# Building a Minibinder for the Strand Edge of a Pseudomonas Caspase Family Protein

The target is a caspase family protein from *Pseudomonas*, and the sequence used here may be only one domain of it. Its binding site poses a mixed chemical problem. One part is a β-strand whose backbone can pair with a strand from a binder. Around it lie greasy and aromatic side chains, which favor contact with nonpolar groups, and scattered charged residues, which favor partners of opposite charge. A binder has to satisfy all three on one continuous surface.

Every structure and every binding effect described here is a computed prediction; none has been measured.

Target sequence: MNSNGYPQGHALLIGVANYQHISRLPNAILNDVNDVAATLSSPDYCGYHPTNVVTLLDANATRTAVLAGLDELVTRAGPDDTVCVFFSGHGGIVGDPGIEDTVLLTVDGDLADIENTSISSNELGMLRSTCRAAAASCNFPGTYSVIGRKVTEKSCTESFFDRFSVLNAN

Starting binder, a 76-residue minibinder: MKRLKIGERFMILRKGNDTLKISVSIEDSDDGGKFRVTVQFNDEVKEYEIDSSVFDDFSEEEMLEFIRLMLEFLSS

Modelled complex:
Amino acid sequence: MNSNGYPQGHALLIGVANYQHISRLPNAILNDVNDVAATLSSPDYCGYHPTNVVTLLDANATRTAVLAGLDELVTRAGPDDTVCVFFSGHGGIVGDPGIEDTVLLTVDGDLADIENTSISSNELGMLRSTCRAAAASCNFPGTYSVIGRKVTEKSCTESFFDRFSVLNAN
Amino acid sequence: MKRLKIGERFMILRKGNDTLKISVSIEDSDDGGKFRVTVQFNDEVKEYEIDSSVFDDFSEEEMLEFIRLMLEFLSS
Repeated sequence: MNSNGYPQGHALLIGVANYQHISRLPNAILNDVNDVAATLSSPDYCGYHPTNVVTLLDANATRTAVLAGLDELVTRAGPDDTVCVFFSGHGGIVGDPGIEDTVLLTVDGDLADIENTSISSNELGMLRSTCRAAAASCNFPGTYSVIGRKVTEKSCTESFFDRFSVLNAN
Repeated sequence: MKRLKIGERFMILRKGNDTLKISVSIEDSDDGGKFRVTVQFNDEVKEYEIDSSVFDDFSEEEMLEFIRLMLEFLSS
């Protein structure tokens, strides 16, 4: 009898401090990834099965490995399962003014070849492809570009954000 | 055009039709260290600027509480 855990939980956790071609970050940034992994796997918190939590750190966090991890995550998770992706590292902004995209720089990140050494917002949108609803196609325009756009509020009497006092309290 | 952003923490949680995206980045600012936090739940987006003392290295306890709050919304 298996009385514990959350088998529906799946995660890909990515942390990069020791970049190959761009400025390095403090190794403490990798602690964020380890802390998230511990929280997800802890029976006192999220209870994910350890085999469903994949961690890619530093040298293991290449663009190829991250894309393979995302594809595997999407493939194994069912439509009602929980999918978590966490990244800690450098971001990047690419593109011409007015059509800029934010990217996540993998360990092989190189500004001279950024398209082949980063993860774009469109590539992260593959997580929505496990959704059966037509809303999965709502991976239209990158959500990061929403910072400069008007947000269409749905008619809720209580905002989702009111529930997160840690973000509001400082 | 291409620019490097110093440090980024990014999370996507998806369950069913609900998606939560959280981005935390460090502002390259003359005012000292500030964090920009963008939280999106489905089509609802908020952006915050937070003093770095609140998010100083995401202590283990703060990270655990943050994750627990996020998962309450998606696991119930």

In the starting model, the binder's first strand runs alongside the target segment from Val83 to Ile93 and pairs with it backbone to backbone. The binder's later strands and its C-terminal helix cover target helices, including the region around Phe160, Phe161 and Phe164.

Each mutant below is compared with the reference, meaning the best design so far. The starting binder is the first reference, and only a mutant that ranks higher replaces it.

## Lys15 to Val and Phe73 to Val

The first mutant changes Lys15, at the end of the binder's first strand, and Phe73, near the end of its helix, both to Val. It ranks lower than the starting binder, which remains the reference. In the reference, Lys15 lies loosely near the target's Tyr6, Asp80, Asp81 and Thr82, while Phe73 packs against the target's Phe160 and Phe164. The mutant yields no pose reliable enough to show what replaces these contacts. Val is smaller than Phe and has no aromatic ring, so a poorer fit against the two target phenylalanines is a plausible cause, but the paired change at Lys15 leaves this open.

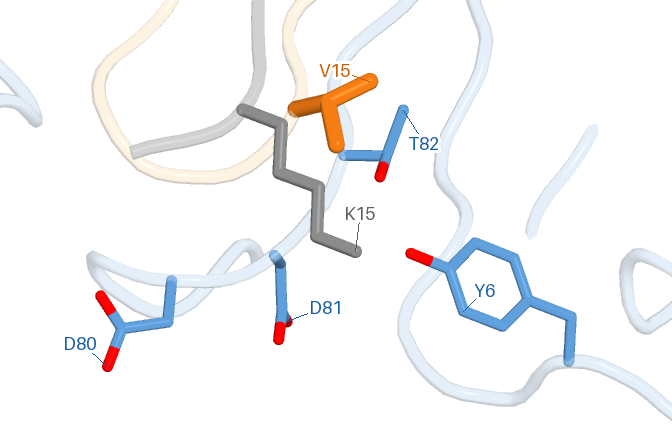
Lys15 to Val, with the old side chain in gray, the new one in orange and the target's Tyr6, Asp80, Asp81 and Thr82 in blue. These views use one predicted model apiece and draw its polar contacts as dashes; a bond that most other predictions lack is treated as absent in the text.

## Arg3 to Glu and Arg14 to Lys

Two arginines on the binder's first strand change here: Arg3 to Glu and Arg14 to Lys. The mutant ranks about level with the reference, which is kept. Arg3 forms a salt bridge with the target's Glu100; Glu3 loses it but keeps its backbone pairing with Ile93 and its packing there. At the other end of the strand, Arg14 hydrogen-bonds through its side chain to Thr130 and to the backbone of Leu127. Lys14 gives up both bonds, keeps the backbone pairing with Val83, and packs against Leu127, Arg128 and Cys131. The pose also shifts, bringing the binder's Met1 against Val94 and Leu111. These new contacts may offset the lost polar ones.

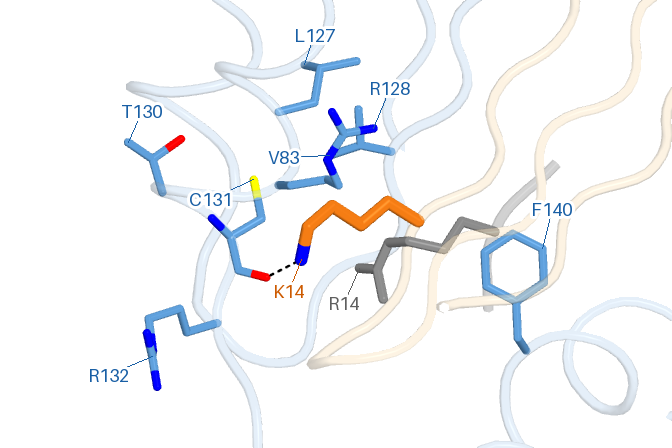
Arg14 to Lys, shown with the target's Val83, Leu127, Arg128, Thr130, Cys131, Arg132 and Phe140.

## Met1 to Leu and Ser75 to Tyr

This mutant alters both ends of the binder, with Met1 to Leu at the start of the chain and Ser75 to Tyr at the end of the helix. The calculation neither favors nor disfavors it clearly, and the reference stays. Met1 pairs through its backbone with the target's Gly95; Leu1 loses that bond and packs on Gly92 and Leu111 instead. Ser75 makes only a marginal contact with Tyr6, whereas Tyr75 reaches Cys46, Tyr48 and Thr82. As the pose shifts, however, the binder loses the Arg3 salt bridge to Glu100 and a hydrogen bond from Arg14 to Thr130. A larger side chain at position 75 gains surface, but apparently at a cost elsewhere.

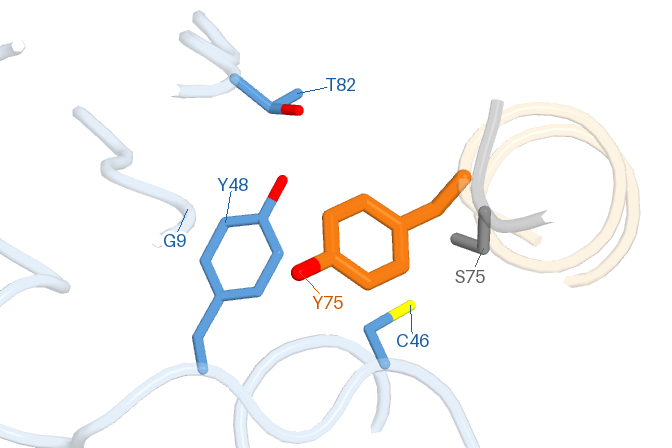
Ser75 to Tyr, with the old binder laid onto the new pose, beside the target's Gly9, Cys46, Tyr48 and Thr82.

## Lys2 to Phe and Asn17 to Asp

Lys2, at the start of the first strand, becomes Phe, and Asn17, in the loop after that strand, becomes Asp. The mutant ranks higher and becomes the new reference. Lys2 has only glancing contact with the target's Ile93, Val94 and Leu111. Phe2 packs on Gly92, Val94, Leu111 and Ile114, a largely nonpolar surface that should suit an aromatic ring better than a charged chain. Residue 17 stays marginal, near Cys131, before and after. The contacts therefore point to Phe2, although the two changes are never tested apart.

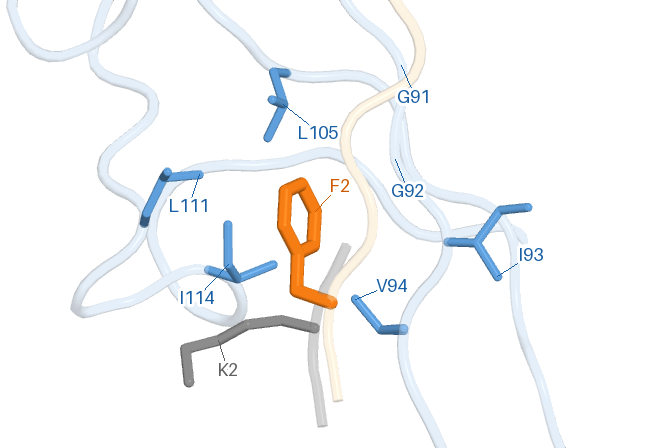
Lys2 to Phe, shown with the target's Gly91, Gly92, Ile93, Val94, Leu105, Leu111 and Ile114.

## Phe10 to Met and Asp18 to Arg

Phe10, in the middle of the first strand, changes to Met, and Asp18, at the start of the second strand, to Arg. Predicted affinity is lower, and the reference does not change. Met10 keeps the same listed partners as Phe10: the backbone of Phe87 and the side chains of Leu104 and Leu124. Asp18 only grazes the target's Phe140, while Arg18 packs on Gly142. The clearer losses are elsewhere: the binder's Phe41 leaves Phe160, and Glu44 loses its hydrogen bond to Ser159 and its packing on Phe161. The contacts do not show which change causes this.

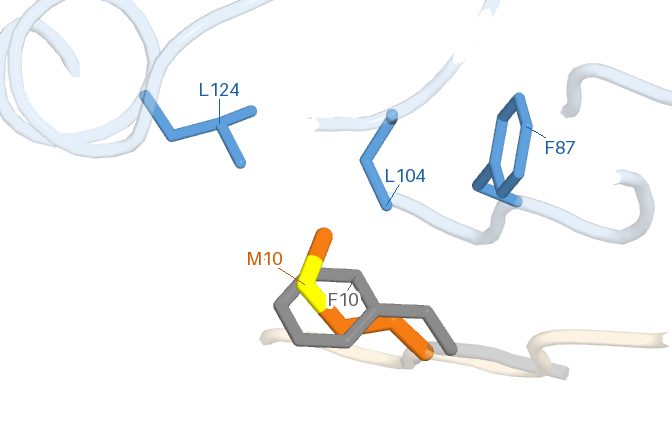
Phe10 to Met, shown with the target's Phe87, Leu104 and Leu124.

## Asp51 to Trp and Arg68 to Pro

Here Asp51, on the binder's fourth strand, becomes Trp, and Arg68, within its helix, becomes Pro. The modelled interface deteriorates, so the reference is retained. Residue 51 has no lasting contact with the target in either form. Arg68 forms a salt bridge with the target's Asp35; Pro68 packs on Thr39 instead. Pro carries no charge to pair with Asp35, which may account for part of the drop. The binder's Glu44 and Phe73 also lose contacts with Ser159 and Phe164.

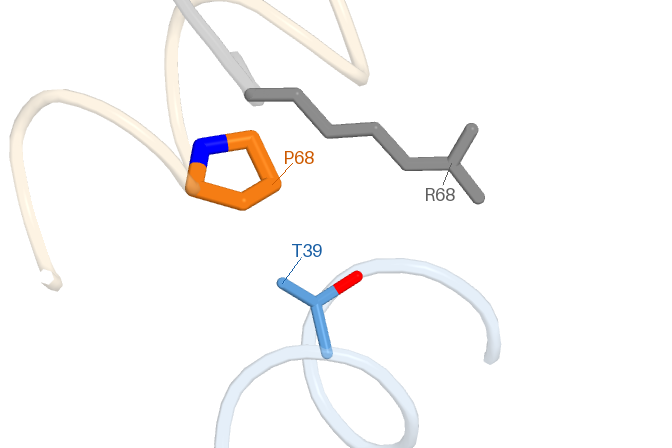
Arg68 to Pro, with the old binder laid onto the new pose, beside the target's Thr39.

## Asp18 to Phe and Leu71 to Ala

Asp18 changes again, now to Phe, together with Leu71 to Ala on the helix. The calculation disfavors this mutant, and the reference stands. Leu71 packs on the target's Leu40, whereas Ala71 scarcely reaches it, as expected when a nonpolar side chain is shortened. Phe18 finds no stable partner on the target. Contacts from the binder's Phe41 and Glu44 to Phe160, Ser159 and Phe161 disappear too, so the smaller residue at position 71 is only a partial explanation.

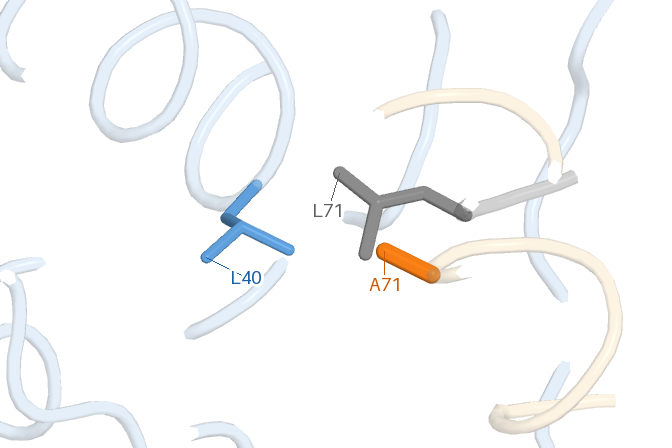
Leu71 to Ala, with the old binder laid onto the new pose, beside the target's Leu40.

## Leu4 to Ala and Phe41 to Ile

Two nonpolar residues shrink: Leu4 on the first strand to Ala, and Phe41 on the third strand to Ile. The mutant ranks far lower and is not carried forward. In the reference, Leu4 packs on the target's His90 and Phe41 on its Phe160. No dependable pose emerges for the mutant, so the new contacts cannot be read. Both changes remove nonpolar bulk facing the target, a likely contributor, but their shares cannot be separated.

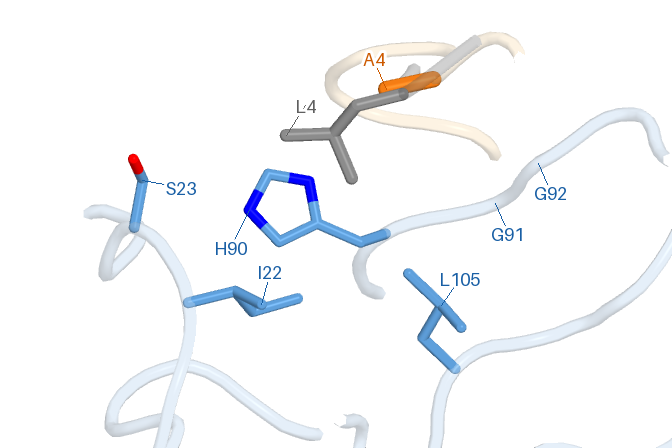
Leu4 to Ala, shown with the target's Ile22, Ser23, His90, Gly91, Gly92 and Leu105.

## Arg3 to Leu and Ile6 to Ala

Both changes fall on the first strand: Arg3 to Leu and Ile6 to Ala. Predicted affinity falls, and the reference holds. Leu3 keeps the backbone pairing and packing at the target's Ile93 but loses the salt bridge to Glu100. Ala6 is left with only slight contact where Ile6 packed on His90. The earlier Glu3 mutant also lost the salt bridge, without a clear change in rank, so that loss alone is a weak explanation. The smaller side chain at position 6 may matter more.

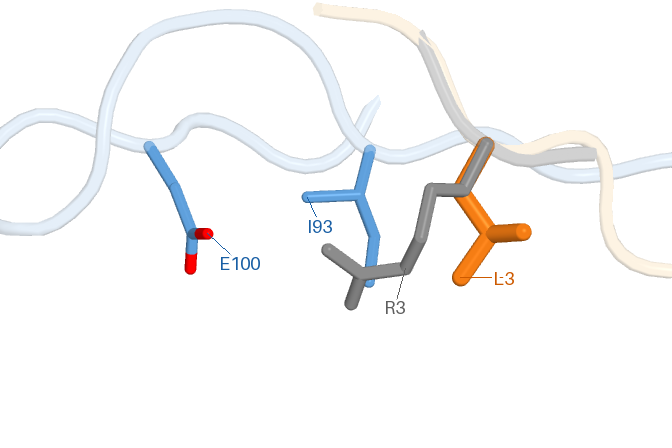
Arg3 to Leu, shown with the target's Ile93 and Glu100.

## Asp17 to Glu and Gln40 to Leu

Asp17, in the loop, becomes Glu, and Gln40, on the third strand, becomes Leu. This mutant ranks lower, leaving the reference as it was. Glu17 loses the faint contact that Asp17 has with the target's Cys131, and residue 40 lacks a stable target contact in both forms. The visible losses are at other binder residues: Leu20 leaves Phe160, and Glu44 leaves Ser159 and Phe161. Nothing at the two changed positions explains that shift.

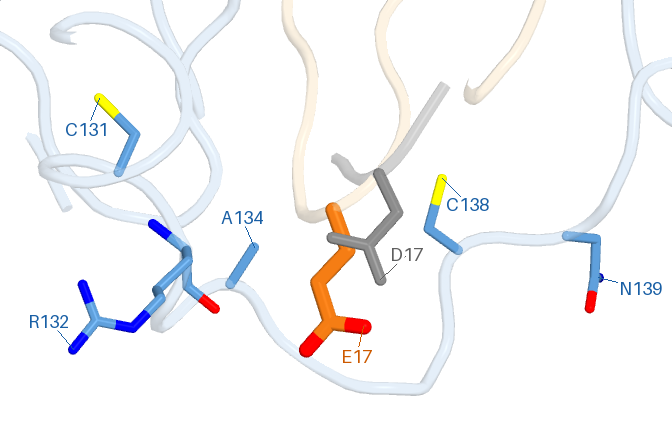
Asp17 to Glu, shown with the target's Cys131, Arg132, Ala134, Cys138 and Asn139.

## Lys5 to Phe and Phe73 to Ile

The next mutant combines Lys5 to Phe on the first strand with Phe73 to Ile on the helix. It is disfavored by the calculation, and the reference remains. Lys5 pairs through its backbone with the target's Gly91 and packs on Gly91 and Ile93; Phe73 packs on Phe164. The model offers no trustworthy placement for either new residue. As with Val73 earlier, Ile73 lacks the aromatic ring of Phe, which may weaken the match to Phe164, but Phe5 could equally be responsible.

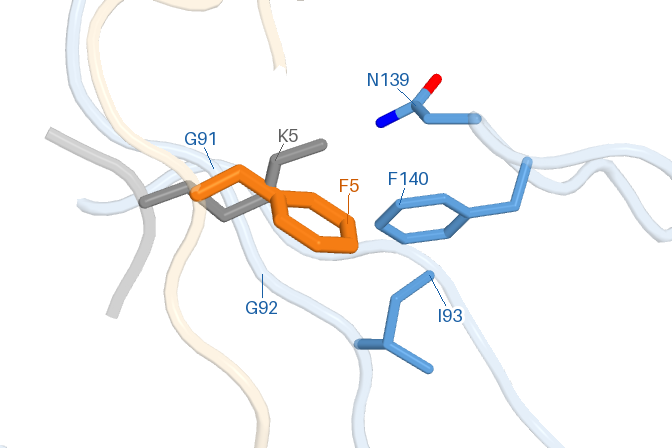
Lys5 to Phe, shown with the target's Gly91, Gly92, Ile93, Asn139 and Phe140.

## Lys5 to Tyr and Asp17 to Asn

Lys5 now becomes Tyr, alongside Asp17 to Asn in the loop. The mutant ranks below the reference, which continues. Again the pose is too uncertain to interpret. What is at stake is Lys5's backbone pairing with the target's Gly91 and its packing on Gly91 and Ile93, plus Asp17's slight contact with Cys131. The contacts give no reason for the result.

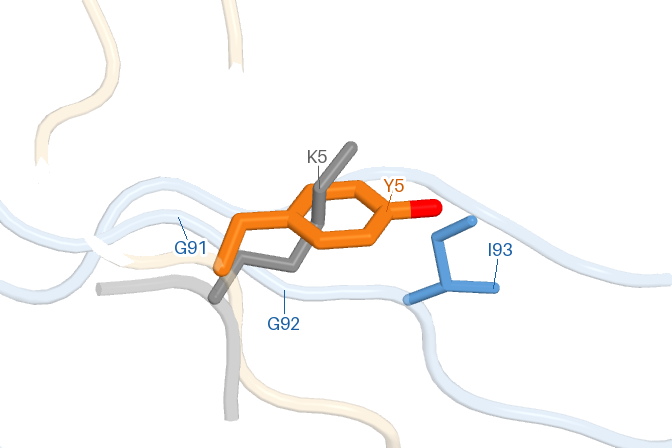
Lys5 to Tyr, shown with the target's Gly91, Gly92 and Ile93.

## Lys15 to Asn and Leu74 to Lys

Lys15 changes to Asn at the end of the first strand, and Leu74 to Lys near the end of the helix. The modelled interface is worse, and the reference is unchanged. Lys15 sits loosely near the target's Asp80, Asp81, Thr82 and Gly148, and Leu74 packs on Val146. The mutant has no reliable pose. Both Asn15 and the earlier Val15 remove a positive charge near two aspartates, which may be unfavorable, though each came with a second change on the helix.

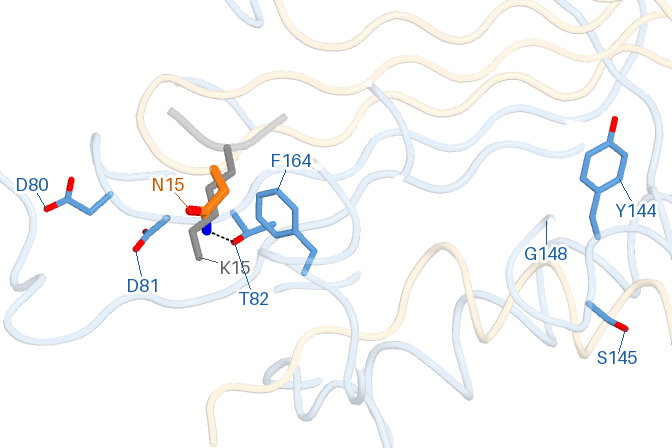
Lys15 to Asn, shown with the target's Asp80, Asp81, Thr82, Tyr144, Ser145, Gly148 and Phe164.

## Lys5 to Tyr and Arg9 to Ile

Lys5 to Tyr returns with a different partner, Arg9 to Ile, on the same strand. Predicted affinity is again lower, and the reference stays in place. This time the pose is readable: Tyr5 keeps the backbone pairing with the target's Gly91 and the packing on Gly91 and Ile93, and adds a backbone hydrogen bond to His90. Arg9 has a salt bridge with Asp32 and a hydrogen bond to Ser88; Ile9 loses both and packs on Phe86. Leaving Asp32 without its charged partner is a plausible cost.

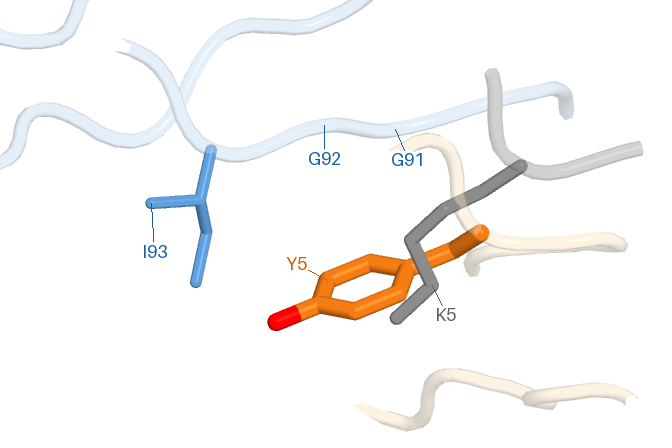
Lys5 to Tyr in the mutant that also carries Arg9 to Ile, shown with the target's Gly91, Gly92 and Ile93.

## Met1 to Phe and Asp17 to Met

Met1 becomes Phe at the start of the chain, and Asp17 becomes Met in the loop. The mutant ranks far lower, and the reference is kept. Met1 pairs through its backbone with the target's Gly95, and Asp17 touches Cys131 only slightly. No credible pose shows what the new residues do. Since Leu1 was tolerated earlier, a nonpolar residue at position 1 is not in itself a problem; the bulk of Phe might be, but Met17 is an equally open suspect.

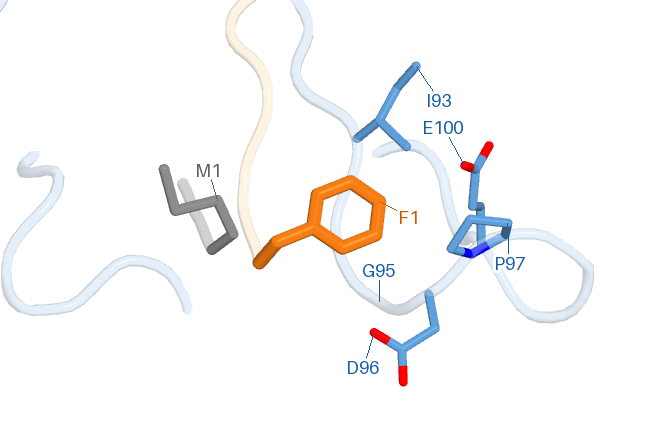
Met1 to Phe, shown with the target's Ile93, Gly95, Asp96, Pro97 and Glu100.

## Glu62 to Ala and Ser75 to Arg

Both changes are on the helix: Glu62 to Ala and Ser75 to Arg. The mutant ranks higher and becomes the reference. Residue 62 has no lasting target contact before or after, and Arg75 gives up even the slight contact Ser75 had with Cys46. The pose shifts, so that the binder's Met11 packs on Val36 and its Phe58 on Leu25 and Ile29, while Phe73 leaves Phe164. The gain thus appears to be indirect, and the contacts do not say which change brings it about.

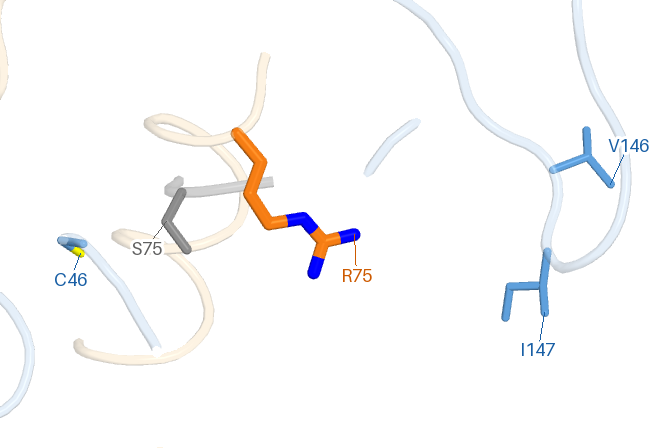
Ser75 to Arg, shown with the target's Cys46, Val146 and Ile147.

## Glu8 to Leu and Glu49 to Leu

Two glutamates become Leu: Glu8 on the first strand and Glu49 on the fourth. The mutant ranks far higher and is the new reference. Glu8 pairs through its backbone with the target's Gly89 and packs on Gly91. Leu8 keeps both contacts and adds packing on Phe87, where a nonpolar side chain should be more at home than a charged one. Leu49 only brushes Asn168. The binder's Val24 and Val39 also move onto Phe164. Leu8 has the clearer contact gain, but the pair is not separated.

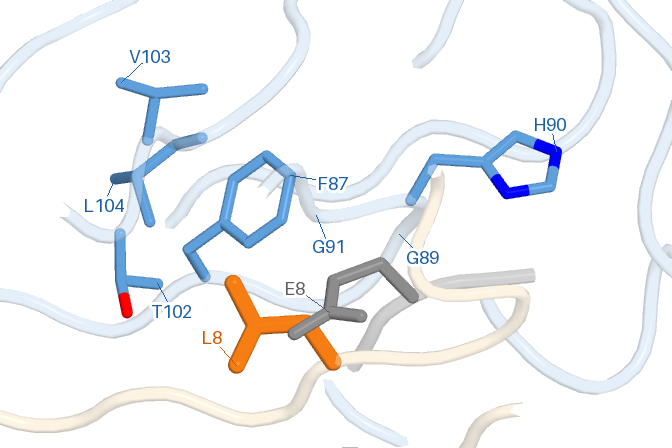
Glu8 to Leu, shown with the target's Phe87, Gly89, His90, Gly91, Thr102, Val103 and Leu104.

## Leu13 to Val and Lys46 to Arg

Leu13, on the first strand, becomes Val, and Lys46, on the fourth, becomes Arg. The mutant ranks about the same as the reference and does not replace it. Val13 still packs on the target's Cys84. Arg46 keeps the packing on Phe161 and adds a salt bridge with Glu158, while the binder's Phe41 loses its contact with Cys156. Both changes preserve the character of the side chain, which fits the small effect.

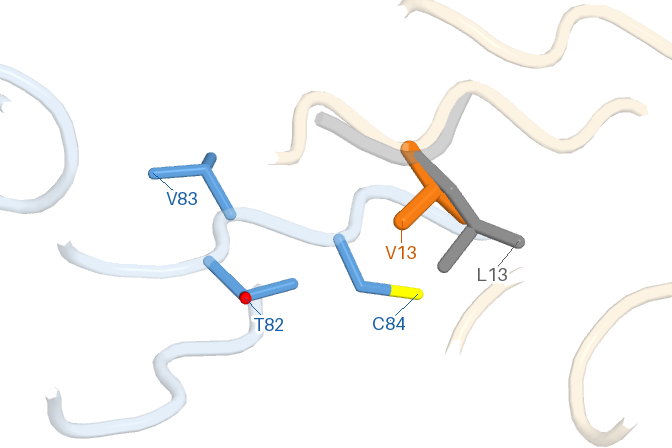
Leu13 to Val, shown with the target's Thr82, Val83 and Cys84.

## The best design

The best design is the mutant carrying Leu8 and Leu49, together with the earlier Phe2, Asp17, Ala62 and Arg75. It ranks far higher than the starting binder, and its modelled interface is confident.

Final binder: MFRLKIGLRFMILRKGDDTLKISVSIEDSDDGGKFRVTVQFNDEVKEYLIDSSVFDDFSEEAMLEFIRLMLEFLRS

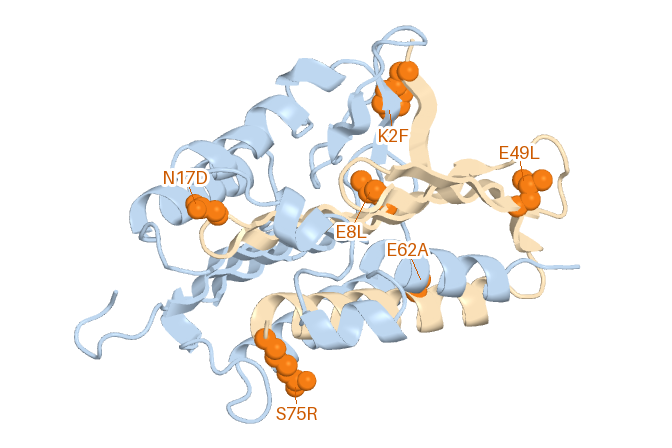
The whole final complex, with the target in pale blue, the binder in pale orange and the side chains that differ from the start as orange spheres.

## What this target wants from a binder

The predictions favor a binder whose first strand pairs with the target from Val83 to Ile93. In the final model, residues 3, 5, 8, 10, 12 and 14 carry that pairing through their backbones, and their side chains tune it. Position 2 favors an aromatic residue against Val94, Leu111 and Ile114, and position 8 a nonpolar one against Phe87, though each gain came with a second change. Leu4 and Phe41 are best left large and nonpolar: shrinking them together is strongly disfavored. Leu71 and Phe73 on the helix also seem worth keeping, with the same doubt about paired changes.

Charge matters where a partner is present. Arg9 facing Asp32 is the clearest case to preserve, and Lys15 near Asp80 and Asp81 may be another. Arg3 facing Glu100 is less certain, since Glu was tolerated there and Leu was not. In the final model, Glu61 also pairs with Arg163.

Some positions call for caution. Every aromatic replacement of Lys5 ranks lower, as does every replacement of Asp17, always in company with another change. Position 1 accepts Leu, while Phe there appears in a strongly disfavored pair. Position 13 tolerates either Leu or Val. Overall, the predictions favor nonpolar side chains over the target's greasy patches, opposite charges beside its charged residues, and an undisturbed strand between them.